# Binding around a loop tyrosine on an archaeal PIN domain

A tyrosine on a surface loop marks this site on an archaeal PIN domain-containing protein, alongside hydrophobic side chains and several acidic ones. The starting minibinder, 86 residues long, approached it with two helices and their connecting loop. All structures and binding effects here were computed, and none was measured in an experiment.

Target sequence: MDKAIIVDTDIASAFAKIERLNLLLCLFSNHSIYITPRIFEELSVSLDYGYTFPLDVFESFDIVYPSEGENKLYKEMLVGNKSLGKGELEAISICKNRGYMFSSMDFVALQFAVSMNIDVLDLQSILRALWRSGIKSKDEVKMIIREIEDKDNTSIGDSHSIVE

Starting binder: QILNRLAREFYKNLKKQAKDLPKEKIPIDYYKKDIYIFLRQLAKNGDAELVSQIRELLKNIDDMDEEEFKKLLNKLIDVLEKYLKR

Co-folded model of the target and the binder:
């Protein structure tokens, strides 16, 4: 009954690299979680370099293929948008047409999705939901944040506010 | 084993493609690209006989219409199913 969620490459890889994709499955147990063909392609690049975490993603989430009309919208956006990648635009075209939620760590992609009236889930909201739902404690979420920052070589801005 | 995990995900993807194609207008080019991605990964992980068999089935893929592509999907599913049973 709940809306499906398309997870972008960055969300899928962040949780796969720390071996915690199960947290997304638990948190969103009433939702179907998908990736798209271009997100699948982006993840497969890591397999070329010998990483195995993409297999964990493929085993966890099904691929949703765009319809002919969704593909046309994607191609139009691809011509008109130089700041977003193929995976992001493909996901947004499907989310726009089907009323699916879009999950990403990319601020520009999230803002574009919001401008198209798509419901979005950023990383901070997911992490906050983990402790608010009781799946993890606040201290455990602090550890998850550190794991993501270490494995993705990134900084999660304003991470204190996530567990407040 | 990575090779078996790849083969299983390829099989699952082909089954999904075959299920979706009869009910929805999906651009066949997306299916072709994913098939080639899986095939590249199988080749990298060293099963030359399986790869050769699949390449032979794909040799005319660019000239296939939708009905021919549906038949191709069923042939690929059969190949992977037999491989996974061995």
């Amino acid at each position: 009954m709940d809306k499906a969620i398309i997870v972008d490459t960055d969300i899928a890889s962040a949780f796969a690299k720390i071996e915690r994709l199960n947290l997304l499955l638990c948190l969103f147990s009433n939702h179907s979680i998908y990736i798209t063909p271009r997100i699948f392609e982006e993840l497969s690049v890591s397999l070329d370099y010998g990483y195995t975490f993409p297999l964990d993603v493929f085993e966890s989430f099904d691929i949703v293929y765009p319809s002919e009309g969704e593909n046309k919208l994607y191609k139009e956006m691809l011509v008109g948008n130089k700041s977003l990648g193929k995976g992001e635009l493909e996901a947004i075209s499907i989310c726009k047409n089907r009323g699916y939620m879009f999950s990403s760590m990319d601020f520009v992609a999230l803002q574009f999705a919001v401008s198209m009236n798509i419901d979005v889930l950023d990383l901070q909201s997911i992490l906050r939901a983990l402790w608010r739902s009781g799946i993890k404690s606040k201290d455990e979420v602090k550890m998850i944040i550190r794991e993501i920052e270490d494995k993705d070589n990134t900084s999660i801005g304003d991470s204190h506010s996530i567990v407040e | 084993q990575i090779l078996n995990r790849l083969a299983r995900e390829f099989y699952k993807n082909l089954k999904k493609q075959a299920k979706d194609l009869p009910k929805e207008k999906i651009p066949i080019d997306y299916y072709k690209k994913d098939i080639y991605i899986f095939l590249r990964q199988l080749a990298k992980n060293g099963d030359a006989e399986l790869v050769s068999q699949i390449r032979e089935l794909l040799k005319n893929i660019d000239d296939m219409d939708e009905e021919e592509f549906k038949k191709l999907l069923n042939k690929l599913i059969d190949v992977l199913e037999k491989y996974l049973k061995r």

Each candidate was compared with the parent, the best design up to that point. Mutated residues always belong to the binder.

## The first helix, the loop and the tyrosine patch

Ile2 to Trp with Tyr30 to Phe was expected to hurt. Trp2, on the first helix, reached beyond target Thr52 to Leu47 and Leu55. On the second helix, Phe30 stayed against target Tyr65 but lost Pro37 and the hydrogen bonds to Asn71 and Glu90. The missing hydroxyl was a plausible cost, though it was not tested alone.

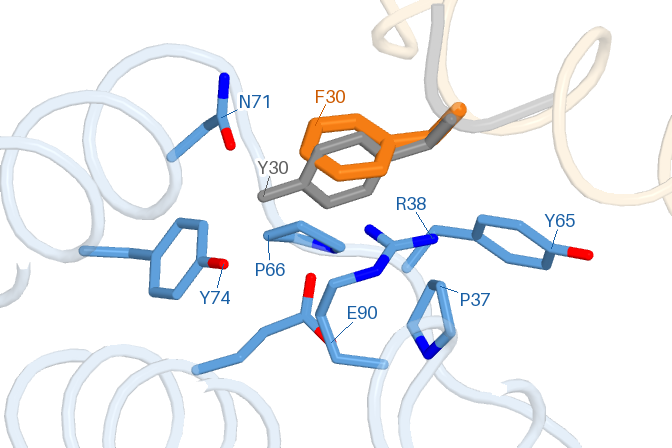
Tyr30 to Phe near target Tyr65, Asn71 and Glu90, with the old side chain gray, the new one orange and target residues blue. Here and below, any dashes link polar atoms that lie close in one sampled model; the text counts only contacts that most of the models share.

Lys12 to Ile plus Asp20 to Glu, both on the first helix, was predicted to hurt badly. Lys12 had only grazed target Phe58 and Glu59, and neither new residue made steady contact, so the contacts left the size of the loss unexplained.

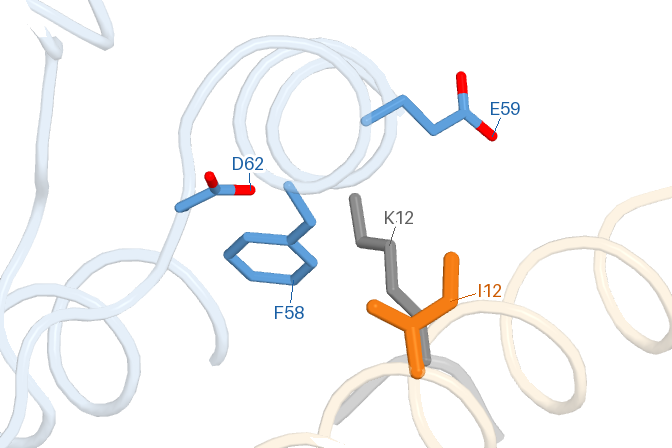
Lys12 to Ile beside target Phe58, Glu59 and Asp62.

In the loop, Glu24 to Ile with Lys25 to Tyr was expected to hurt. Ile24 brushed target Ser67, and position 25 kept its backbone hydrogen bond to target Glu68. Larger nonpolar surfaces apparently found little to bury against.

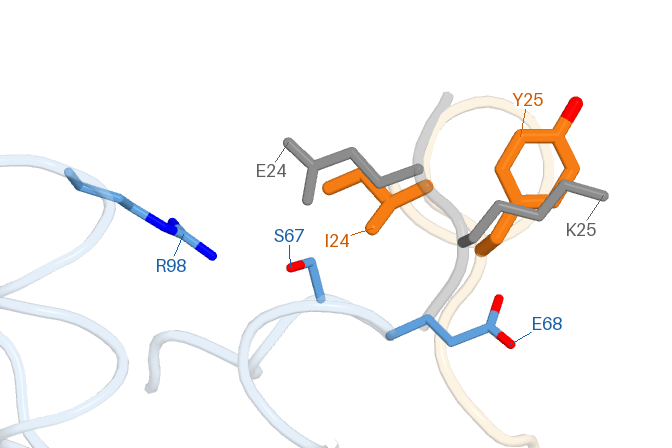
Glu24 to Ile and Lys25 to Tyr near target Ser67, Glu68 and Arg98.

Glu9 to Asn left expected binding about the same. This first-helix mutation removed a like-charge pairing with target Glu59 and added a hydrogen bond to the Phe58 backbone, while binder Lys44 lost its bond to the target's Asp48 backbone.

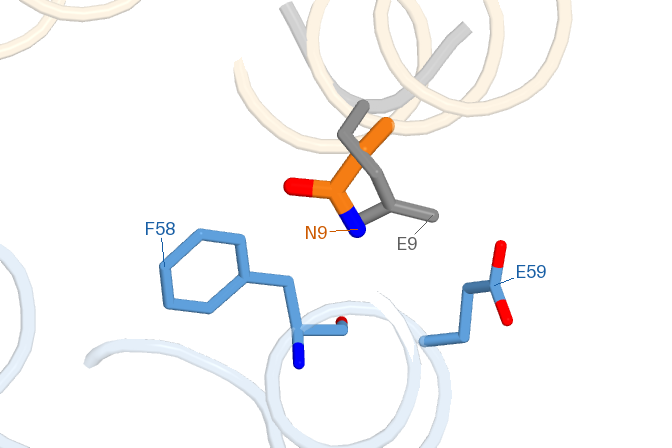
Glu9 to Asn beside target Phe58 and Glu59.

On its own, Lys12 to Met was expected to hurt severely. The complex could no longer be modelled reliably. Since both uncharged replacements fared poorly, the lysine may have offered a useful positive charge near target Glu59 and Asp62 despite its faint contact.

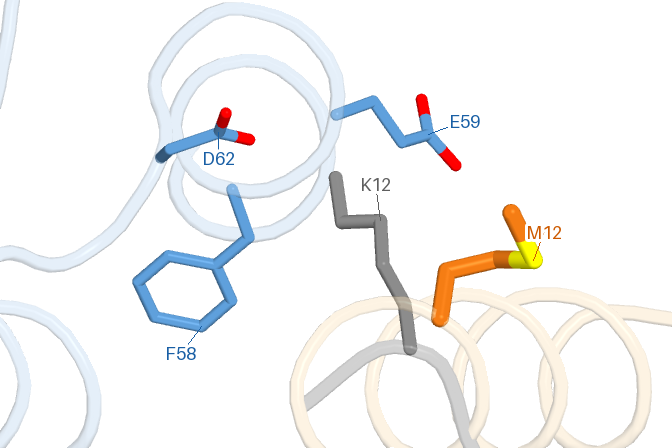
Lys12 to Met, overlaid on the parent's pose, near target Phe58, Glu59 and Asp62.

Arg5 to Glu with Phe38 to Tyr was predicted to do great harm, and no dependable binding position emerged. First-helix Arg5 had formed salt bridges with target Asp56 and Glu59, which a glutamate would probably repel. Second-helix Phe38 had rested against target Phe40, where a hydroxyl might also have been unwelcome.

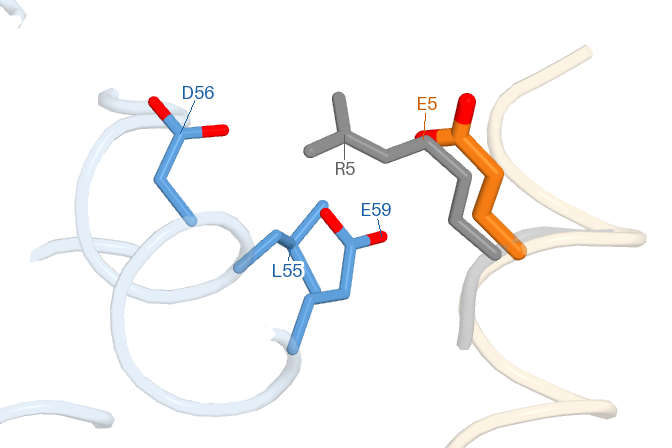
Arg5 to Glu, overlaid on the parent's pose, near target Leu55, Asp56 and Glu59.

Tyr30 to Gln and Gln41 to His, both on the second helix, were together expected to hurt greatly. The placement became uncertain. Glutamine lacked the ring that had lain against target Pro37, Tyr65 and Pro66, while histidine may have disturbed Gln41's hydrogen bond to target Asp48.

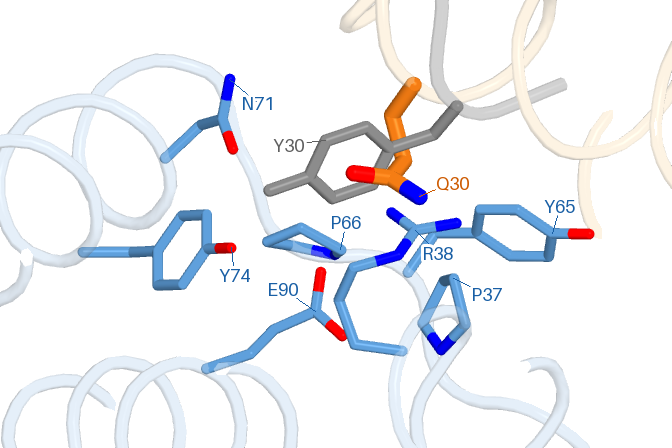
Tyr30 to Gln near target Pro37, Tyr65, Pro66 and Asn71.

Leu6 to Lys with Lys25 to His was expected to hurt. The binder shifted to a different pose, losing Leu6's contact with target Leu55 and the loop's backbone bond to Glu68. A charge probably suited that hydrophobic first-helix position poorly.

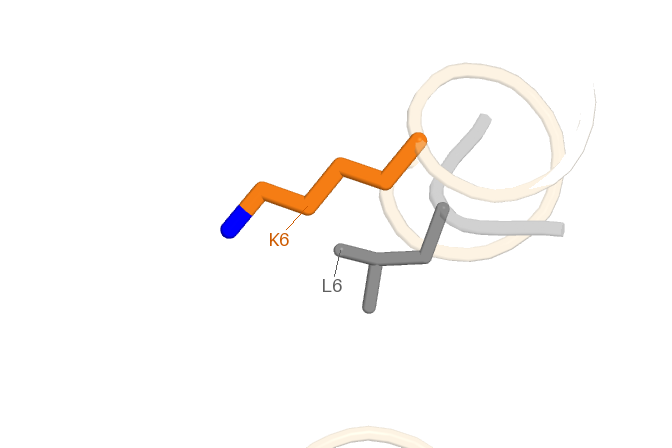
Leu6 to Lys, with the parent overlaid on the new pose and no target residue near enough to draw.

Asn13 to Asp plus Gln17 to Met brought a large predicted loss, with no trustworthy model of the complex. Both original amides had hydrogen-bonded to target Tyr65 from the first helix. The pair put those bonds at risk and added negative charge facing an acidic surface.

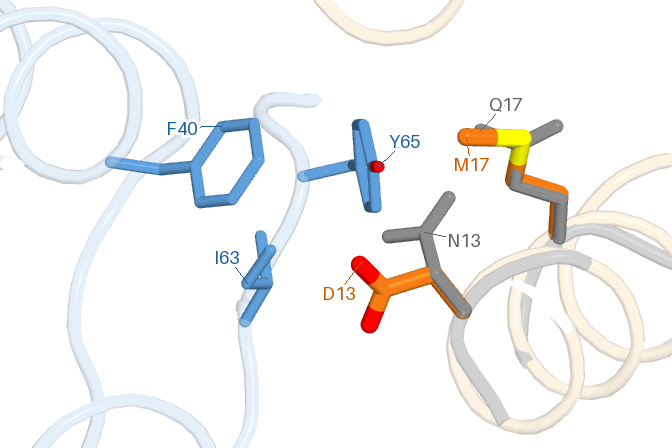
Asn13 to Asp and Gln17 to Met, overlaid on the parent's pose, near target Phe40, Ile63 and Tyr65.

## The acidic edge and the leucines

Arg5 to Ile with Lys25 to Glu was expected to hurt heavily. The binder found no convincing placement. Isoleucine could not replace the salt bridges to target Asp56 and Glu59, and Glu25 introduced an acid near target Glu68.

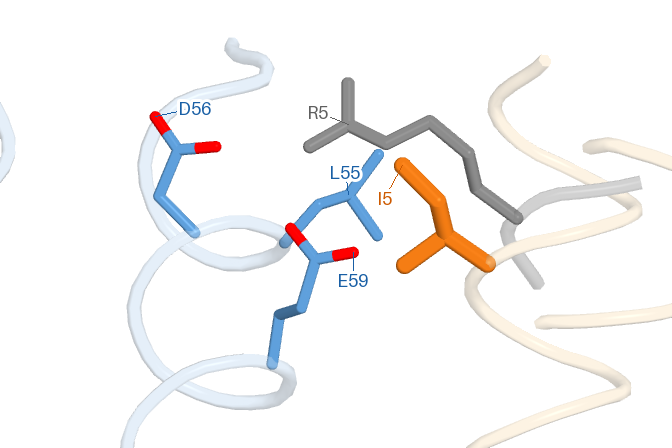
Arg5 to Ile near target Leu55, Asp56 and Glu59.

Glu9 to Arg was expected to make little difference. Arg9 gained a salt bridge to target Asp62 and a hydrogen bond to the Phe58 backbone. Acidic, neutral and basic residues had now performed alike here, all touching Phe58, which suggested that charge mattered little at this position.

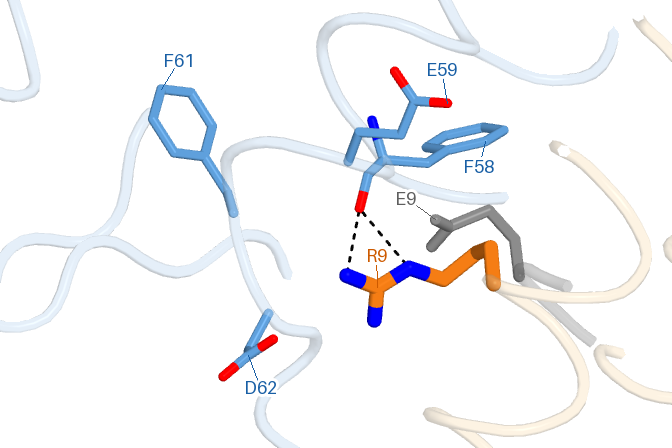
Glu9 to Arg near target Phe58, Glu59 and Asp62.

Leu6 to Ala with Gln41 to Val was predicted to hurt. Ala6 hardly reached target Leu55, and Val41 kept contact with Leu47 but lost the hydrogen bond to Asp48. Both side chains may have been too short.

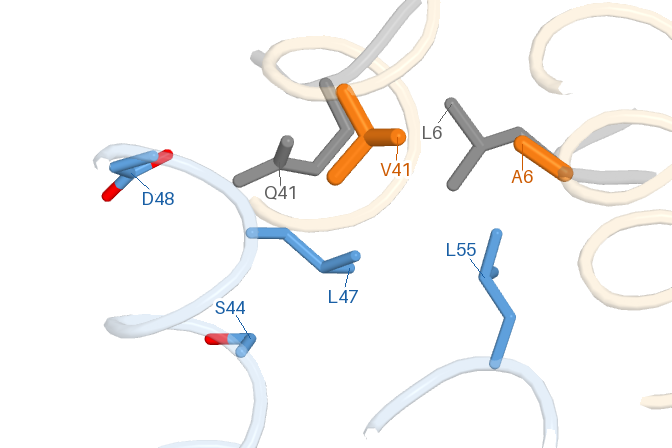
Leu6 to Ala and Gln41 to Val near target Ser44, Leu47, Asp48 and Leu55.

## Around the target's Tyr65 and Phe40

Asp34 to Thr, on the second helix, was expected to help greatly, and this candidate became the parent. Threonine kept the contacts with target Phe40 and Tyr65, including the hydrogen bond to the tyrosine. Binder Pro27 gained contact with target Ser67 and Glu68, and Ile2 with Leu55. A neutral hydroxyl was probably cheaper to bury between aromatic rings than a carboxylate.

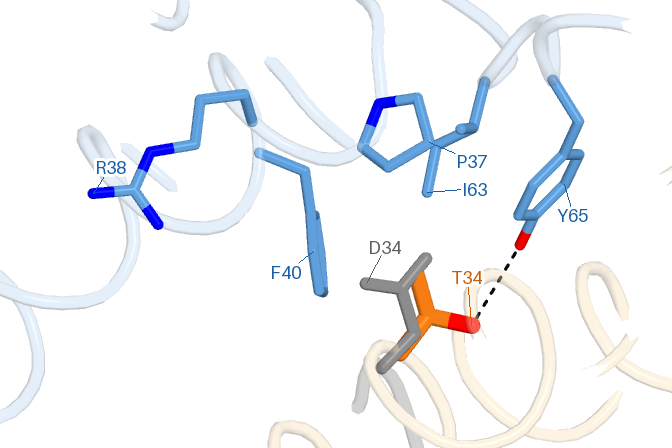
Asp34 to Thr among target Pro37, Phe40, Ile63 and Tyr65.

Gln17 to Ile with Lys25 to Glu was expected to help, and both were carried forward. Hydrogen bonds from positions 13 and 17 to target Tyr65 disappeared, while binder Lys16 gained contact with target Asp62. Glu25 kept the backbone bond to Glu68 despite their like charges. These contacts did not explain the gain, but tolerance of Glu25 here pointed to Arg5 to Ile as the likelier problem in that earlier pairing.

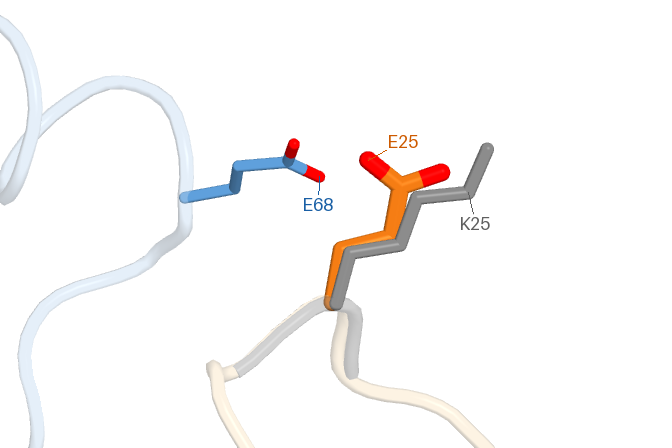
Lys25 to Glu beside target Glu68.

A large predicted loss followed Tyr31 to Glu with Phe38 to Pro, and the binding position became unreliable. These second-helix rings had touched target Tyr65 and Phe40, respectively. Both were removed, and proline may also have distorted the helix.

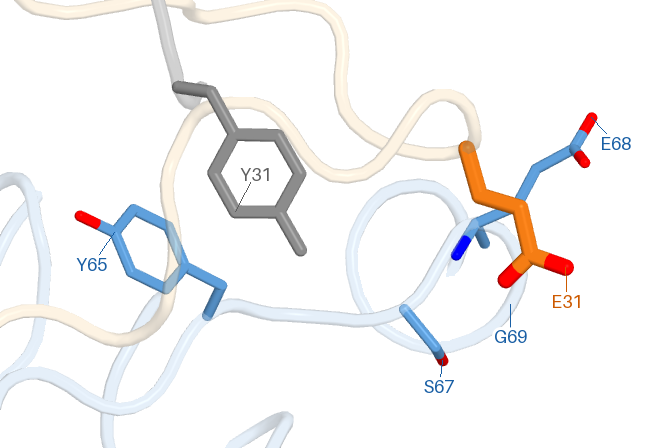
Tyr31 to Glu, overlaid on the parent's pose, near target Tyr65, Ser67 and Glu68.

Asn13 to Tyr with Gln41 to Lys was expected to hurt sharply. Tyr13 gained a hydrogen bond to target Tyr65, and Lys41 formed a salt bridge with Asp48. However, position 41 lost contact with target Leu47, and binder Lys12 and Glu25 lost their bonds to the backbones of target Phe58 and Glu68. The new contacts may have come at the expense of overall fit.

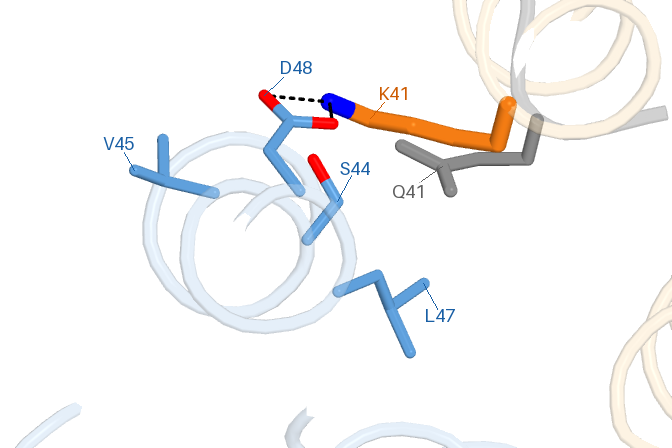
Gln41 to Lys near target Ser44, Leu47 and Asp48.

Ile26 to Val with Gln41 to Met was expected to help, and both were kept. In the loop, Val26 maintained contact with target Tyr65. Met41 gave up hydrogen bonds to target Ser44 and Asp48 but nestled against Phe40, Ser44, Leu47 and Phe58, while binder Leu6 also reached Leu47. Methionine's long, flexible, nonpolar chain plausibly filled space that the other replacements could not, though its effect was not isolated.

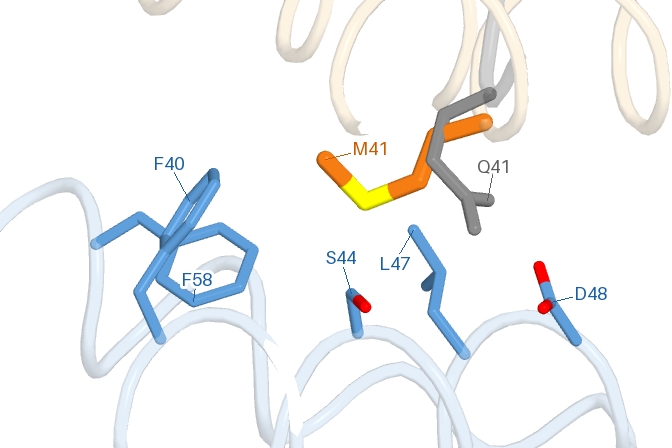
Gln41 to Met among target Phe40, Ser44, Leu47 and Phe58.

## The whole interface

That candidate was the best overall, with a confidently modelled interface and far better predicted binding than the start. It carried Gln17 to Ile, Lys25 to Glu, Ile26 to Val, Asp34 to Thr and Gln41 to Met.

Final binder: QILNRLAREFYKNLKKIAKDLPKEEVPIDYYKKTIYIFLRMLAKNGDAELVSQIRELLKNIDDMDEEEFKKLLNKLIDVLEKYLKR

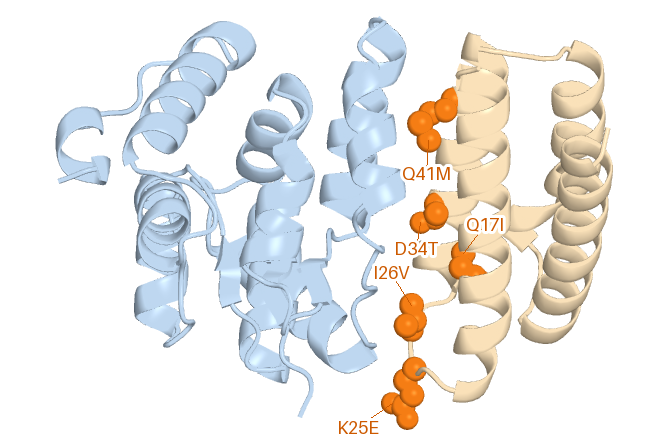
The final complex, with the target pale blue, the binder pale orange and the mutated side chains as orange spheres.

The predictions favored surrounding target Tyr65 with binder Tyr30, Tyr31 and a small, neutral hydrogen-bonding residue at 34, with Tyr30's hydroxyl reaching target Asn71 and Glu90. The hydrophobic patch of target Phe40, Leu47, Leu55 and Phe58 suited nonpolar side chains with enough reach, namely binder Leu6, Phe38 and Met41. Along the acidic edge, positive charges at binder positions 5 and 12 were favored, while position 9 was permissive. The loop's backbone bond to target Glu68 persisted in every parent.

The predictions argued against an acid at 34, a nonpolar residue at 12 and, less certainly because those mutations came in pairs, removing Arg5 or the second helix's aromatic rings, or putting short or charged side chains at 6 and 41.